Student: A phenylalanine sits amid the mostly helical site on this putative DNA-binding transcriptional regulator from Bacillota, with a minibinder's first helix lying against it.

The target is: MTKRNVKDPEERKQELINIASRLFEKYGYEKVSVRDILAEVNGAPGMFYYYFKSKEDIFLACMETYFEEKLKNKLDILQNKEMDYEERIKIVRELIVKDIGQFTTRYNFSKENSITDNSYRLWELIHYIGKFINVYSEFIIEGIENKK

The starting binder is: SRRYVYLFFELAFPREFYLPLASGATPERAMRELAEQMTDDDLRAILRQIEEGVPRRKVAAIARLFLEGLRIAREEPESPVYDRFERILEEFIQ

Structure prediction before any mutation:
């Protein structure tokens, strides 16, 4: 941020995500509206739509944030060279399944909820690949070098 | 090598991968749908992320593994889209 009293757009976006996450957790996905989220930040109506296209869009951002927080545990397992190579893969996949189940319970999100707008998500995900690519590549190279 | 490809996608694309799984889709379907949405610029951006995070001498190997994953996911090995992706990869690693 280059100005003293103006939030960085990324900080503002994350603030909205954090608020939406708390509301979704407290009331469940279906019972929270864009209006509810705006009320928490005392924001102008257009402020939300500058960052997100819909309730679905901000919920997907909450999902992304949730799984980013869970990423460290998986990376730690992959980097644990004292653990059997195949066991590391098995445990990471088990953690992925566990994290999905915990996510759906946490937000009371069910399979009947329709999420259809994916276009913006690829762009955001591409910017976050760097968080894991080094650890992933070292793990793959280890497997290749040991004929796994 | 298919397991390494699935691991990459599971780590890289939680929205595109985990949301379909929560709705009952299979991992194969989720990967195919992601690969079908990917543009040339998306691929270039991913290759840049690989380049920045992977030791220089290994970038080509990891990039080829990723492209092999896209080929598996699309189940259409003779697709013009895949031929274009292969060319982009070749230009990237030179």
């Amino acid at each position: 941020m280059t100005k003293r009293n103006v939030k960085d757009p990324e900080e503002r976006k994350q603030e909205l995500i954090n608020i939406a996450s708390r509301l979704f957790e407290k009331y469940g996905y279906e019972k929270v509206s864009v209006r509810d989220i705006l009320a928490e930040v005392n924001g102008a109506p257009g402020m939300f739509y500058y960052y997100f296209k819909s309730k679905e869009d901000i919920f997907l951002a909450c999902m992304e944030t949730y799984f980013e927080e869970k990423l460290k545990n998986k990376l730690d397992i992959l980097q644990n060279k004292e653990m059997d190579y195949e066991e590391r893969i098995k445990i990471v996949r088990e953690l992925i399944v566990k994290d999905i189940g915990q996510f759906t319970t946490r937000y009371n999100f069910s399979k009947e909820n329709s999420i259809t707008d994916n276009s913006y998500r690829l762009w955001e995900l591409i910017h976050y690949i760097g968080k894991f690519i080094n650890v992933y590549s070292e793990f793959i190279i280890e497997g290749i070098e040991n004929k796994k | 090598s298919r397991r390494y490809v699935y691991l990459f996608f599971e780590l890289a694309f939680p929205r595109e991968f985990y949301l379909p799984l929560a709705s009952g889709a299979t991992p194969e379907r989720a990967m195919r749908e992601l690969a079908e949405q990917m543009t040339d610029d998306d691929l270039r951006a991913i290759l840049r992320q690989i380049e920045e995070g992977v030791p220089r001498r290994k970038v080509a190997a990891i990039a080829r593994l990723f492209l092999e994953g896209l080929r598996i996911a699309r189940e259409e090995p003779e697709s013009p889209v895949y031929d274009r992706f292969e060319r982009i990869l070749e230009e990237f690693i030179q």

What surrounds that ring?

Tutor: It is the target's Phe132, in a largely hydrophobic surface dotted with charges. Every structure and binding effect here is computed, with no laboratory measurement behind it. Each mutant is made from, and compared with, the incumbent, the best design so far. Changed residues are the binder's, and the partners they touch are the target's.

Student: Take Glu16→Arg. The glutamate, in the second helix, forms a salt bridge with Arg121 and touches Leu122.

Tutor: The mutant is predicted to bind far more weakly, and no reliable complex emerges. Placing a positive charge beside Arg121 probably turns attraction into repulsion.

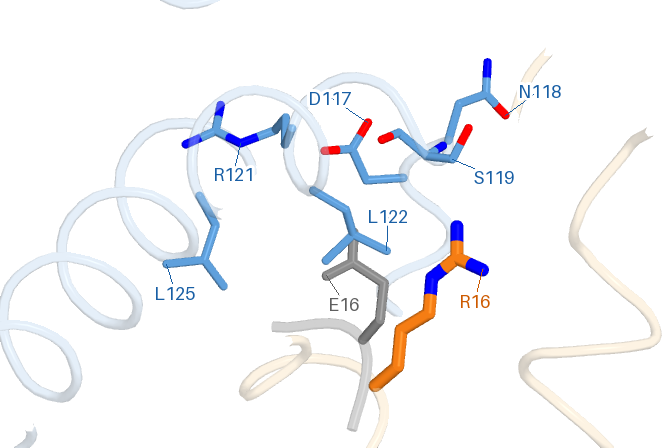
Glu16→Arg near the target's Arg121 and Leu122, with the old side chain gray, the new one orange and target residues blue. The close-ups each come from a single predicted structure, whose polar contacts are dashed; the text counts only contacts that most of the models share.

Student: What about Arg3→Ile with Tyr18→Glu? Arg3, in the first helix, pairs with Glu86 and touches Ile89; Tyr18, in the second, rests on Ile96 and Ile100.

Tutor: That ranks lower. Ile3 meets Ile89 and Arg93, while Glu18 lies against Phe67, Asp99 and Ile100. An acid beside Asp99 and hydrophobic groups seems unfavorable, but either change could be responsible.

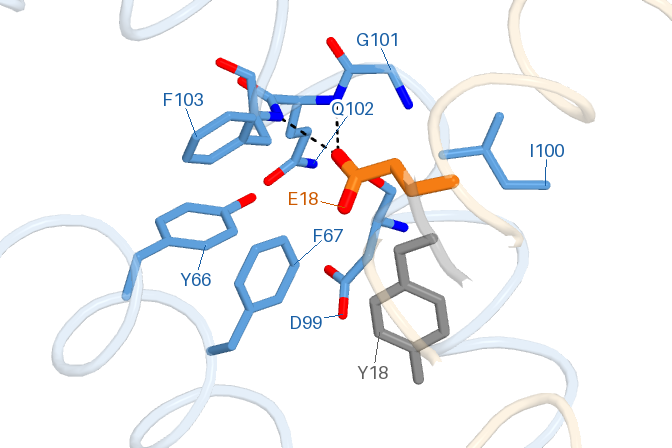
Tyr18→Glu among the target's Phe67, Asp99 and Ile100.

Student: And Asp42→Gln, in the fourth helix? The aspartate only grazes Leu122 and Ile126.

Tutor: It is predicted to diminish binding sharply, leaving the placement uncertain. Such faint contacts don't explain the loss.

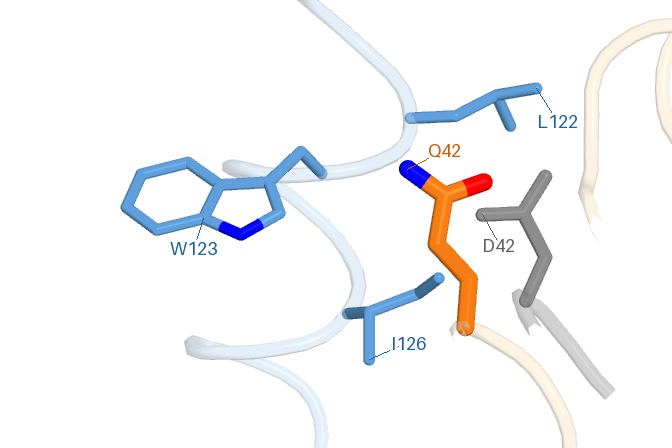
Asp42→Gln laid onto the earlier pose, near the target's Leu122, Trp123 and Ile126.

Student: Suppose we make Arg3→Phe alone, replacing the partner of Glu86 and Ile89?

Tutor: This is expected to be a stronger binder and becomes the incumbent. The ring lies on Ile89, Val92 and Arg93, where nonpolar packing apparently outweighs the lost salt bridge. The pose also shifts: the binder's Tyr4 gains Phe139, and its Glu10 switches from Arg93 to Lys74.

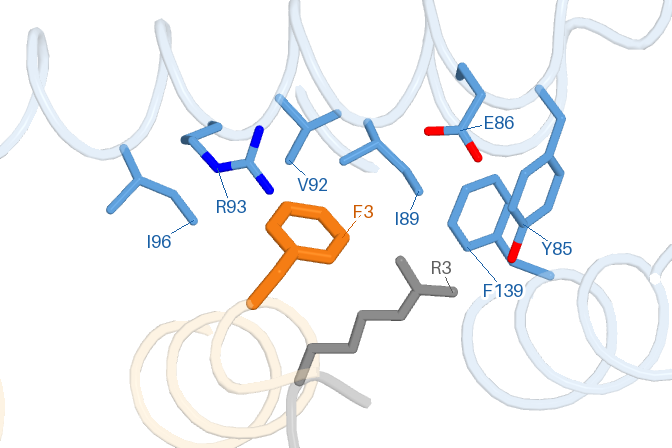
Arg3→Phe beside the target's Glu86, Ile89, Val92 and Arg93.

Student: How does Asp42→Trp fare, with the aspartate now just brushing Leu122?

Tutor: It ranks lower, although tryptophan reaches Leu122 and Trp123. Since glutamine also lost ground, aspartate may help through its charge or by stabilizing the binder's own helix.

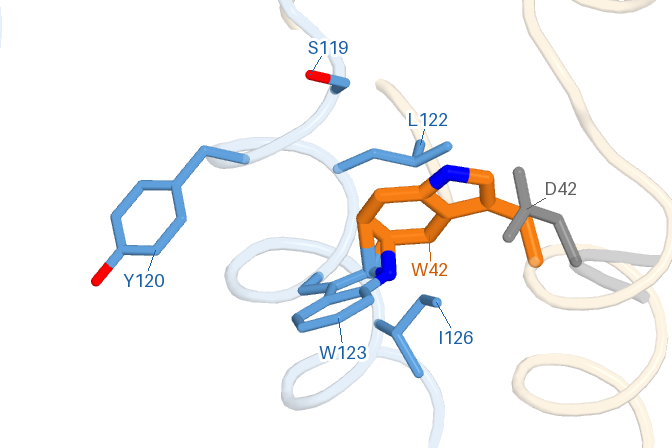
Asp42→Trp near the target's Leu122 and Trp123.

Student: Pro14, early in the second helix, nestles against Phe67 and Tyr128. What does Pro14→Arg do?

Tutor: Predicted binding is much weaker, with no dependable pose. A compact, rigid ring probably suits this aromatic spot better than a long, charged chain.

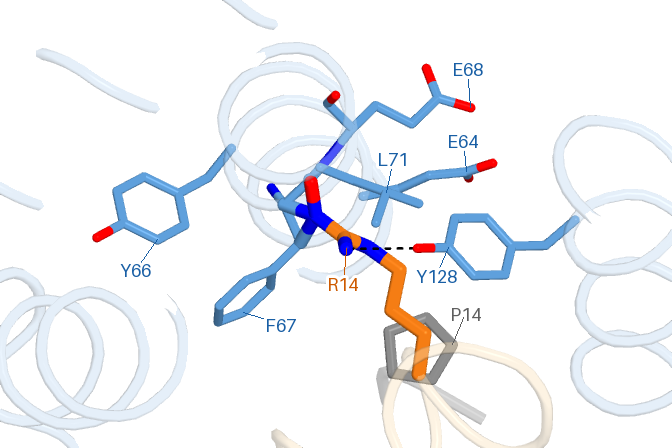
Pro14→Arg beside the target's Phe67 and Tyr128.

Student: In the first helix, Leu11 contacts Leu71 and Phe132. What about Leu11→Gln?

Tutor: Expect a far weaker binder. Glutamine touches the same residues, but likely buries a polar amide where it cannot find hydrogen bonds.

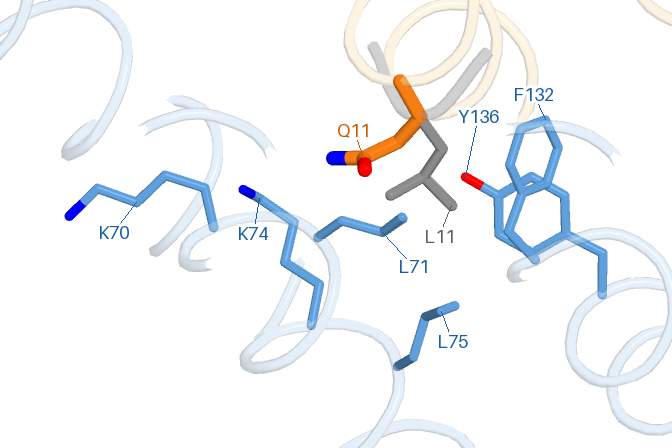
Leu11→Gln against the target's Leu71 and Phe132.

Student: And Ala61→Arg, in the fifth helix? The alanine scarcely reaches Ile141 and Ile144.

Tutor: It ranks much lower, and its position on the target is unresolved. A long cation may sit poorly by those isoleucines, though that is conjecture.

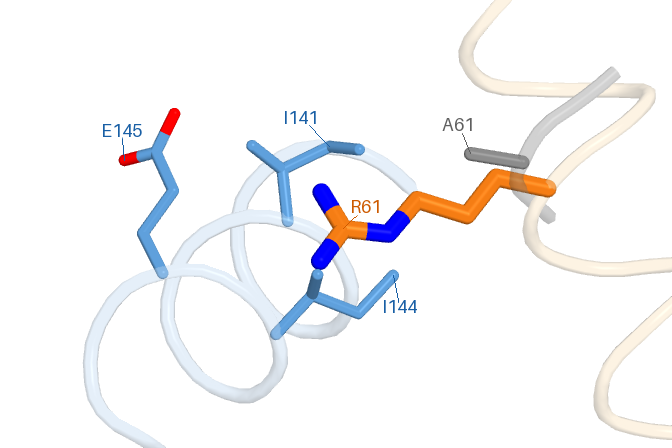
Ala61→Arg laid onto the earlier pose, near the target's Ile141 and Ile144.

Student: Further along that helix, Leu65 rests on Ile140. What happens with Leu65→Lys?

Tutor: The change is predicted to boost binding, so it carries forward. Lysine keeps the Ile140 contact and hydrogen-bonds to the backbone of Lys148. Its carbon stem seems to supply the packing while its tip reaches a polar partner.

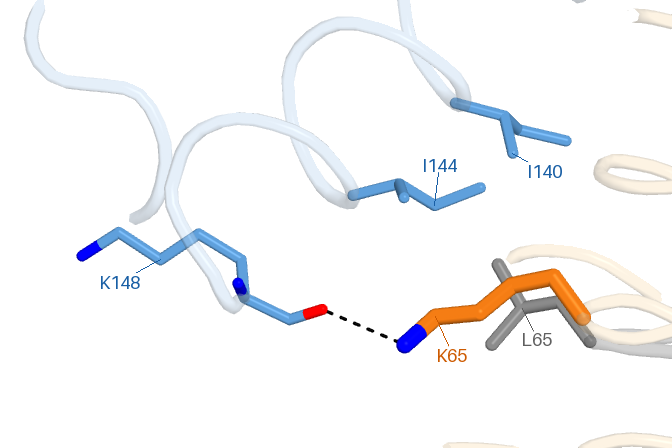
Leu65→Lys with the target's Ile140 and Lys148.

Student: Leu21, in the second helix, leans on Ile100. What of Leu21→Ala?

Tutor: This mutant is predicted to bind more weakly. Alanine makes no lasting contact, presumably because it is too short to cover Ile100.

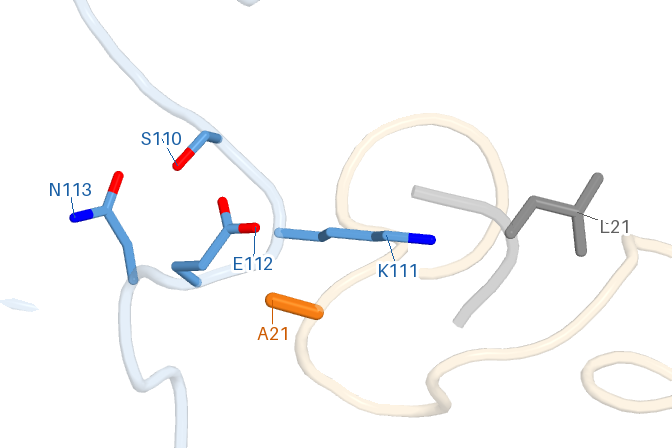
Leu21→Ala, with the old binder laid onto the new pose, near the target's Ser110, Lys111 and Glu112.

Student: Consider Arg15→Pro with Tyr18→His. Arg15 touches Leu60, bonds to Ser119's backbone and pairs with Glu124, despite nearby Arg121. Tyr18 contacts Tyr66, Phe67, Asp99 and Phe103.

Tutor: Together they rank far lower, without a trustworthy pose. Proline cannot make arginine's polar bonds, and histidine offers less aromatic surface, but their effects can't be separated.

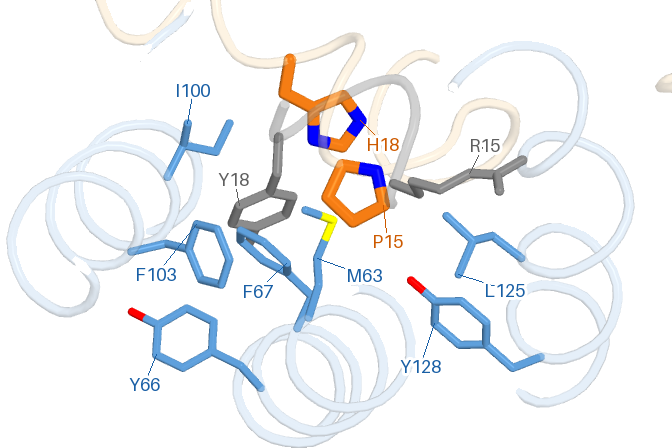
Arg15→Pro and Tyr18→His near the target's Met63, Tyr66, Phe67 and Phe103.

Student: What about Gln37→Glu with Gly53→Arg? Gln37, in the third helix, touches Ser119 and Tyr120 and bonds to the backbones of Asn118 and Tyr120. Gly53, in the fourth, hardly meets Asn134.

Tutor: The pair is predicted to bind more tightly, and both changes join the incumbent. Glu37 forms a salt bridge with Arg121, while Arg53 stretches over Ile129 and Ile133. Charge pairing, added packing or both could account for the gain.

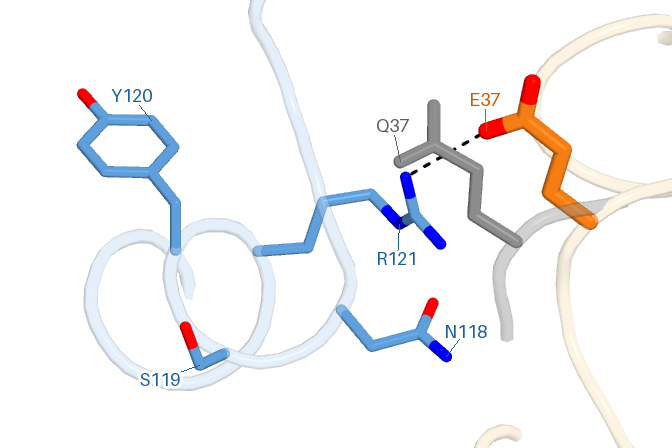
Gln37→Glu near the target's Asn118, Tyr120 and Arg121.

Student: Phe13, in the loop after the first helix, sits on Leu125. How about Phe13→Met?

Tutor: It is expected to be a much weaker binder. Methionine finds no stable partner, the pose moves, and the binder's Phe3 and Tyr4 lose some contacts. The rigid ring may brace the wider interface.

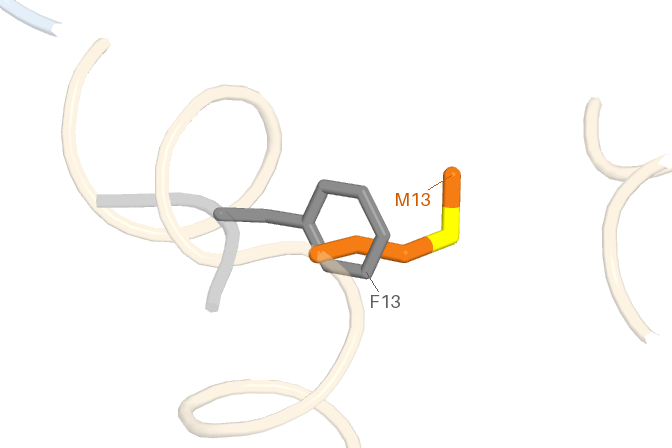
Phe13→Met, with the old binder laid onto the new pose and no target residue close enough to draw.

Student: Glu16 now touches Arg121 and lies near the like-charged Glu124. What does Glu16→Pro do?

Tutor: The ranking is about level, so the incumbent stays. Proline touches Asn118. With the binder's Glu37 pairing with Arg121, an acid here seems dispensable, and proline avoids the repulsion that arginine probably brought.

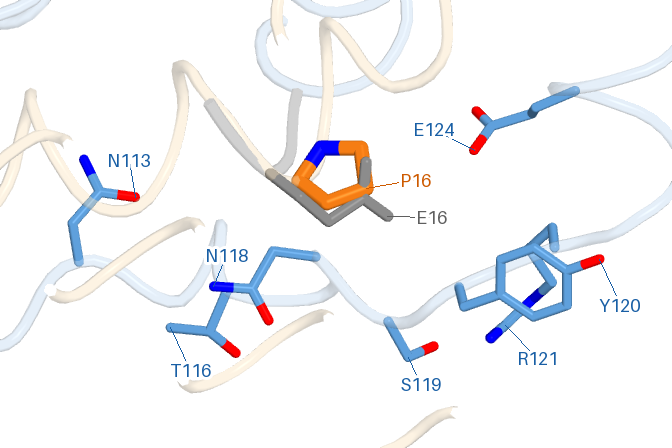
Glu16→Pro near the target's Asn118, Arg121 and Glu124.

Student: And Gln49→Lys, where the fourth helix meets Leu125 and Ile126?

Tutor: Predicted binding is essentially unchanged, and glutamine remains. Lysine touches the same residues, suggesting that the stem matters more than the tip.

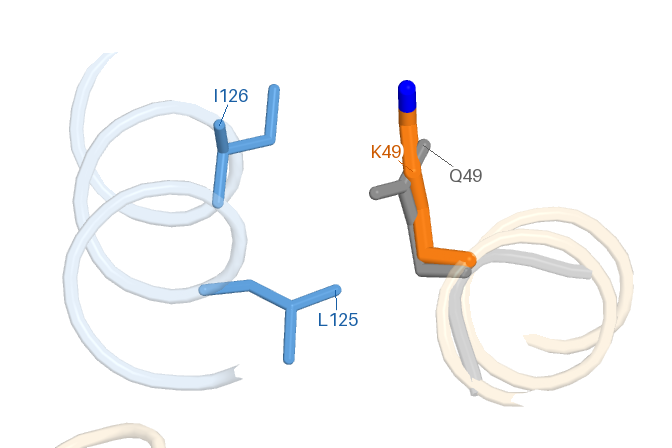
Gln49→Lys beside the target's Leu125 and Ile126.

Student: Lys65 touches Ile140 and bonds to Lys148's backbone. What about Lys65→Arg?

Tutor: They rank about equally, and lysine stays. Arginine preserves both interactions, so either long hydrogen-bond donor appears to serve.

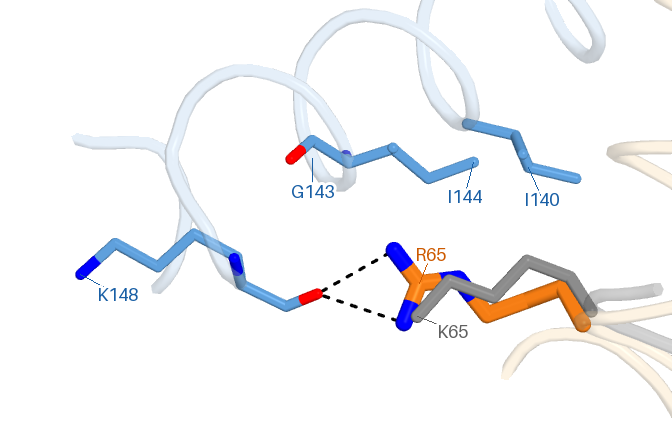
Lys65→Arg with the target's Ile140 and Lys148.

Student: How does Ala61→His compare? Alanine only skims Ile140, Ile141 and Ile144.

Tutor: It is expected to bind about as well, and isn't adopted. Histidine settles against Ile141 and Ile144 without evident benefit. Arginine's trouble was therefore probably its charge or reach, since some added bulk fits.

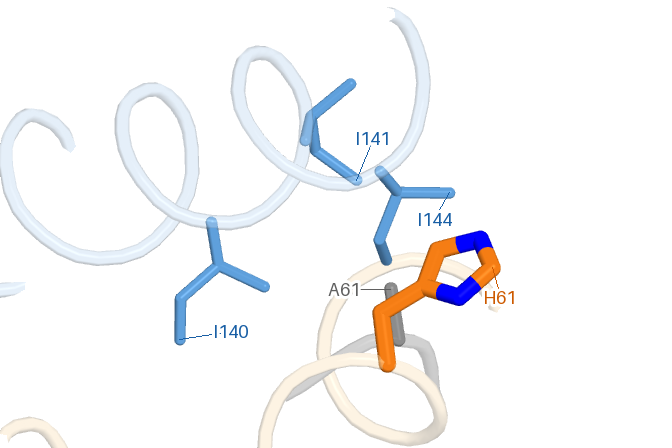
Ala61→His near the target's Ile140, Ile141 and Ile144.

Student: Glu10, in the first helix, forms a salt bridge with Lys74 but lies near Asp99. What about Glu10→Thr?

Tutor: That is predicted to diminish binding. Threonine touches Ile96, but the salt bridge is gone, and the binder's Phe17 loses Ile96 and Ile100. The pairing with Lys74 seems worth the nearby like charge.

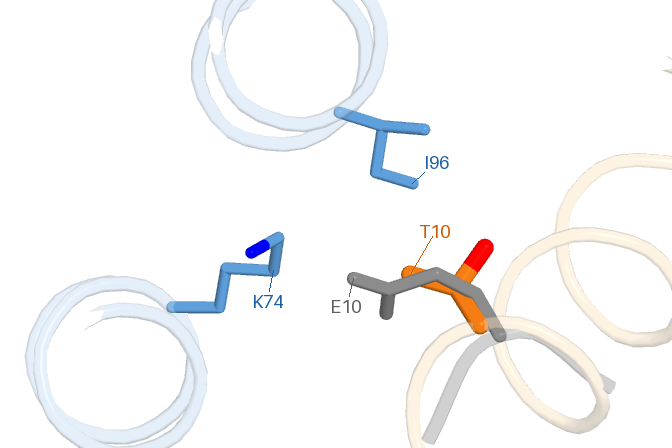
Glu10→Thr near the target's Lys74 and Ile96.

Student: Which design is best overall?

Tutor: The one carrying Arg3→Phe, Gln37→Glu, Gly53→Arg and Leu65→Lys. It ranks far above the start, with a confidently modelled interface.

Its sequence is: SRFYVYLFFELAFPREFYLPLASGATPERAMRELAEEMTDDDLRAILRQIEERVPRRKVAAIARKFLEGLRIAREEPESPVYDRFERILEEFIQ

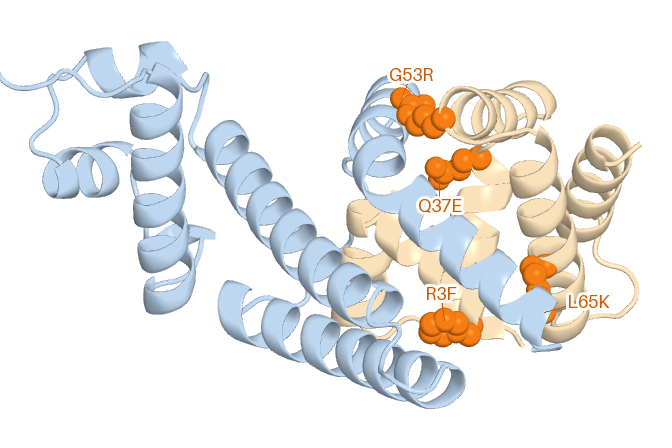
The final complex, with the target pale blue, the binder pale orange and side chains that differ from the start as orange spheres.

Student: So what does this target want from a binder?

Tutor: The predictions favor broad nonpolar coverage: the binder's Phe3 on the target's Ile89 and Val92, Leu11 on Leu71 and Phe132, Phe13 on Leu125, compact Pro14 on Phe67 and Tyr128, and Leu21 on Ile100. The binder's Tyr4 and Phe8 also line the interface, though neither was varied.

They favor polar groups with suitable partners: Glu10 facing the target's Lys74, and lysine or arginine at binder position 65 reaching Lys148's backbone. Glu37 and Arg53 are supported only as a pair, and the case for keeping Arg15 and Tyr18 also rests on combined changes.

On the binder, they argue against arginine at 14, 16 or 61, a polar amide at 11, trading Phe13 for methionine, shortening Leu21, or replacing Asp42, however little of the target it touches.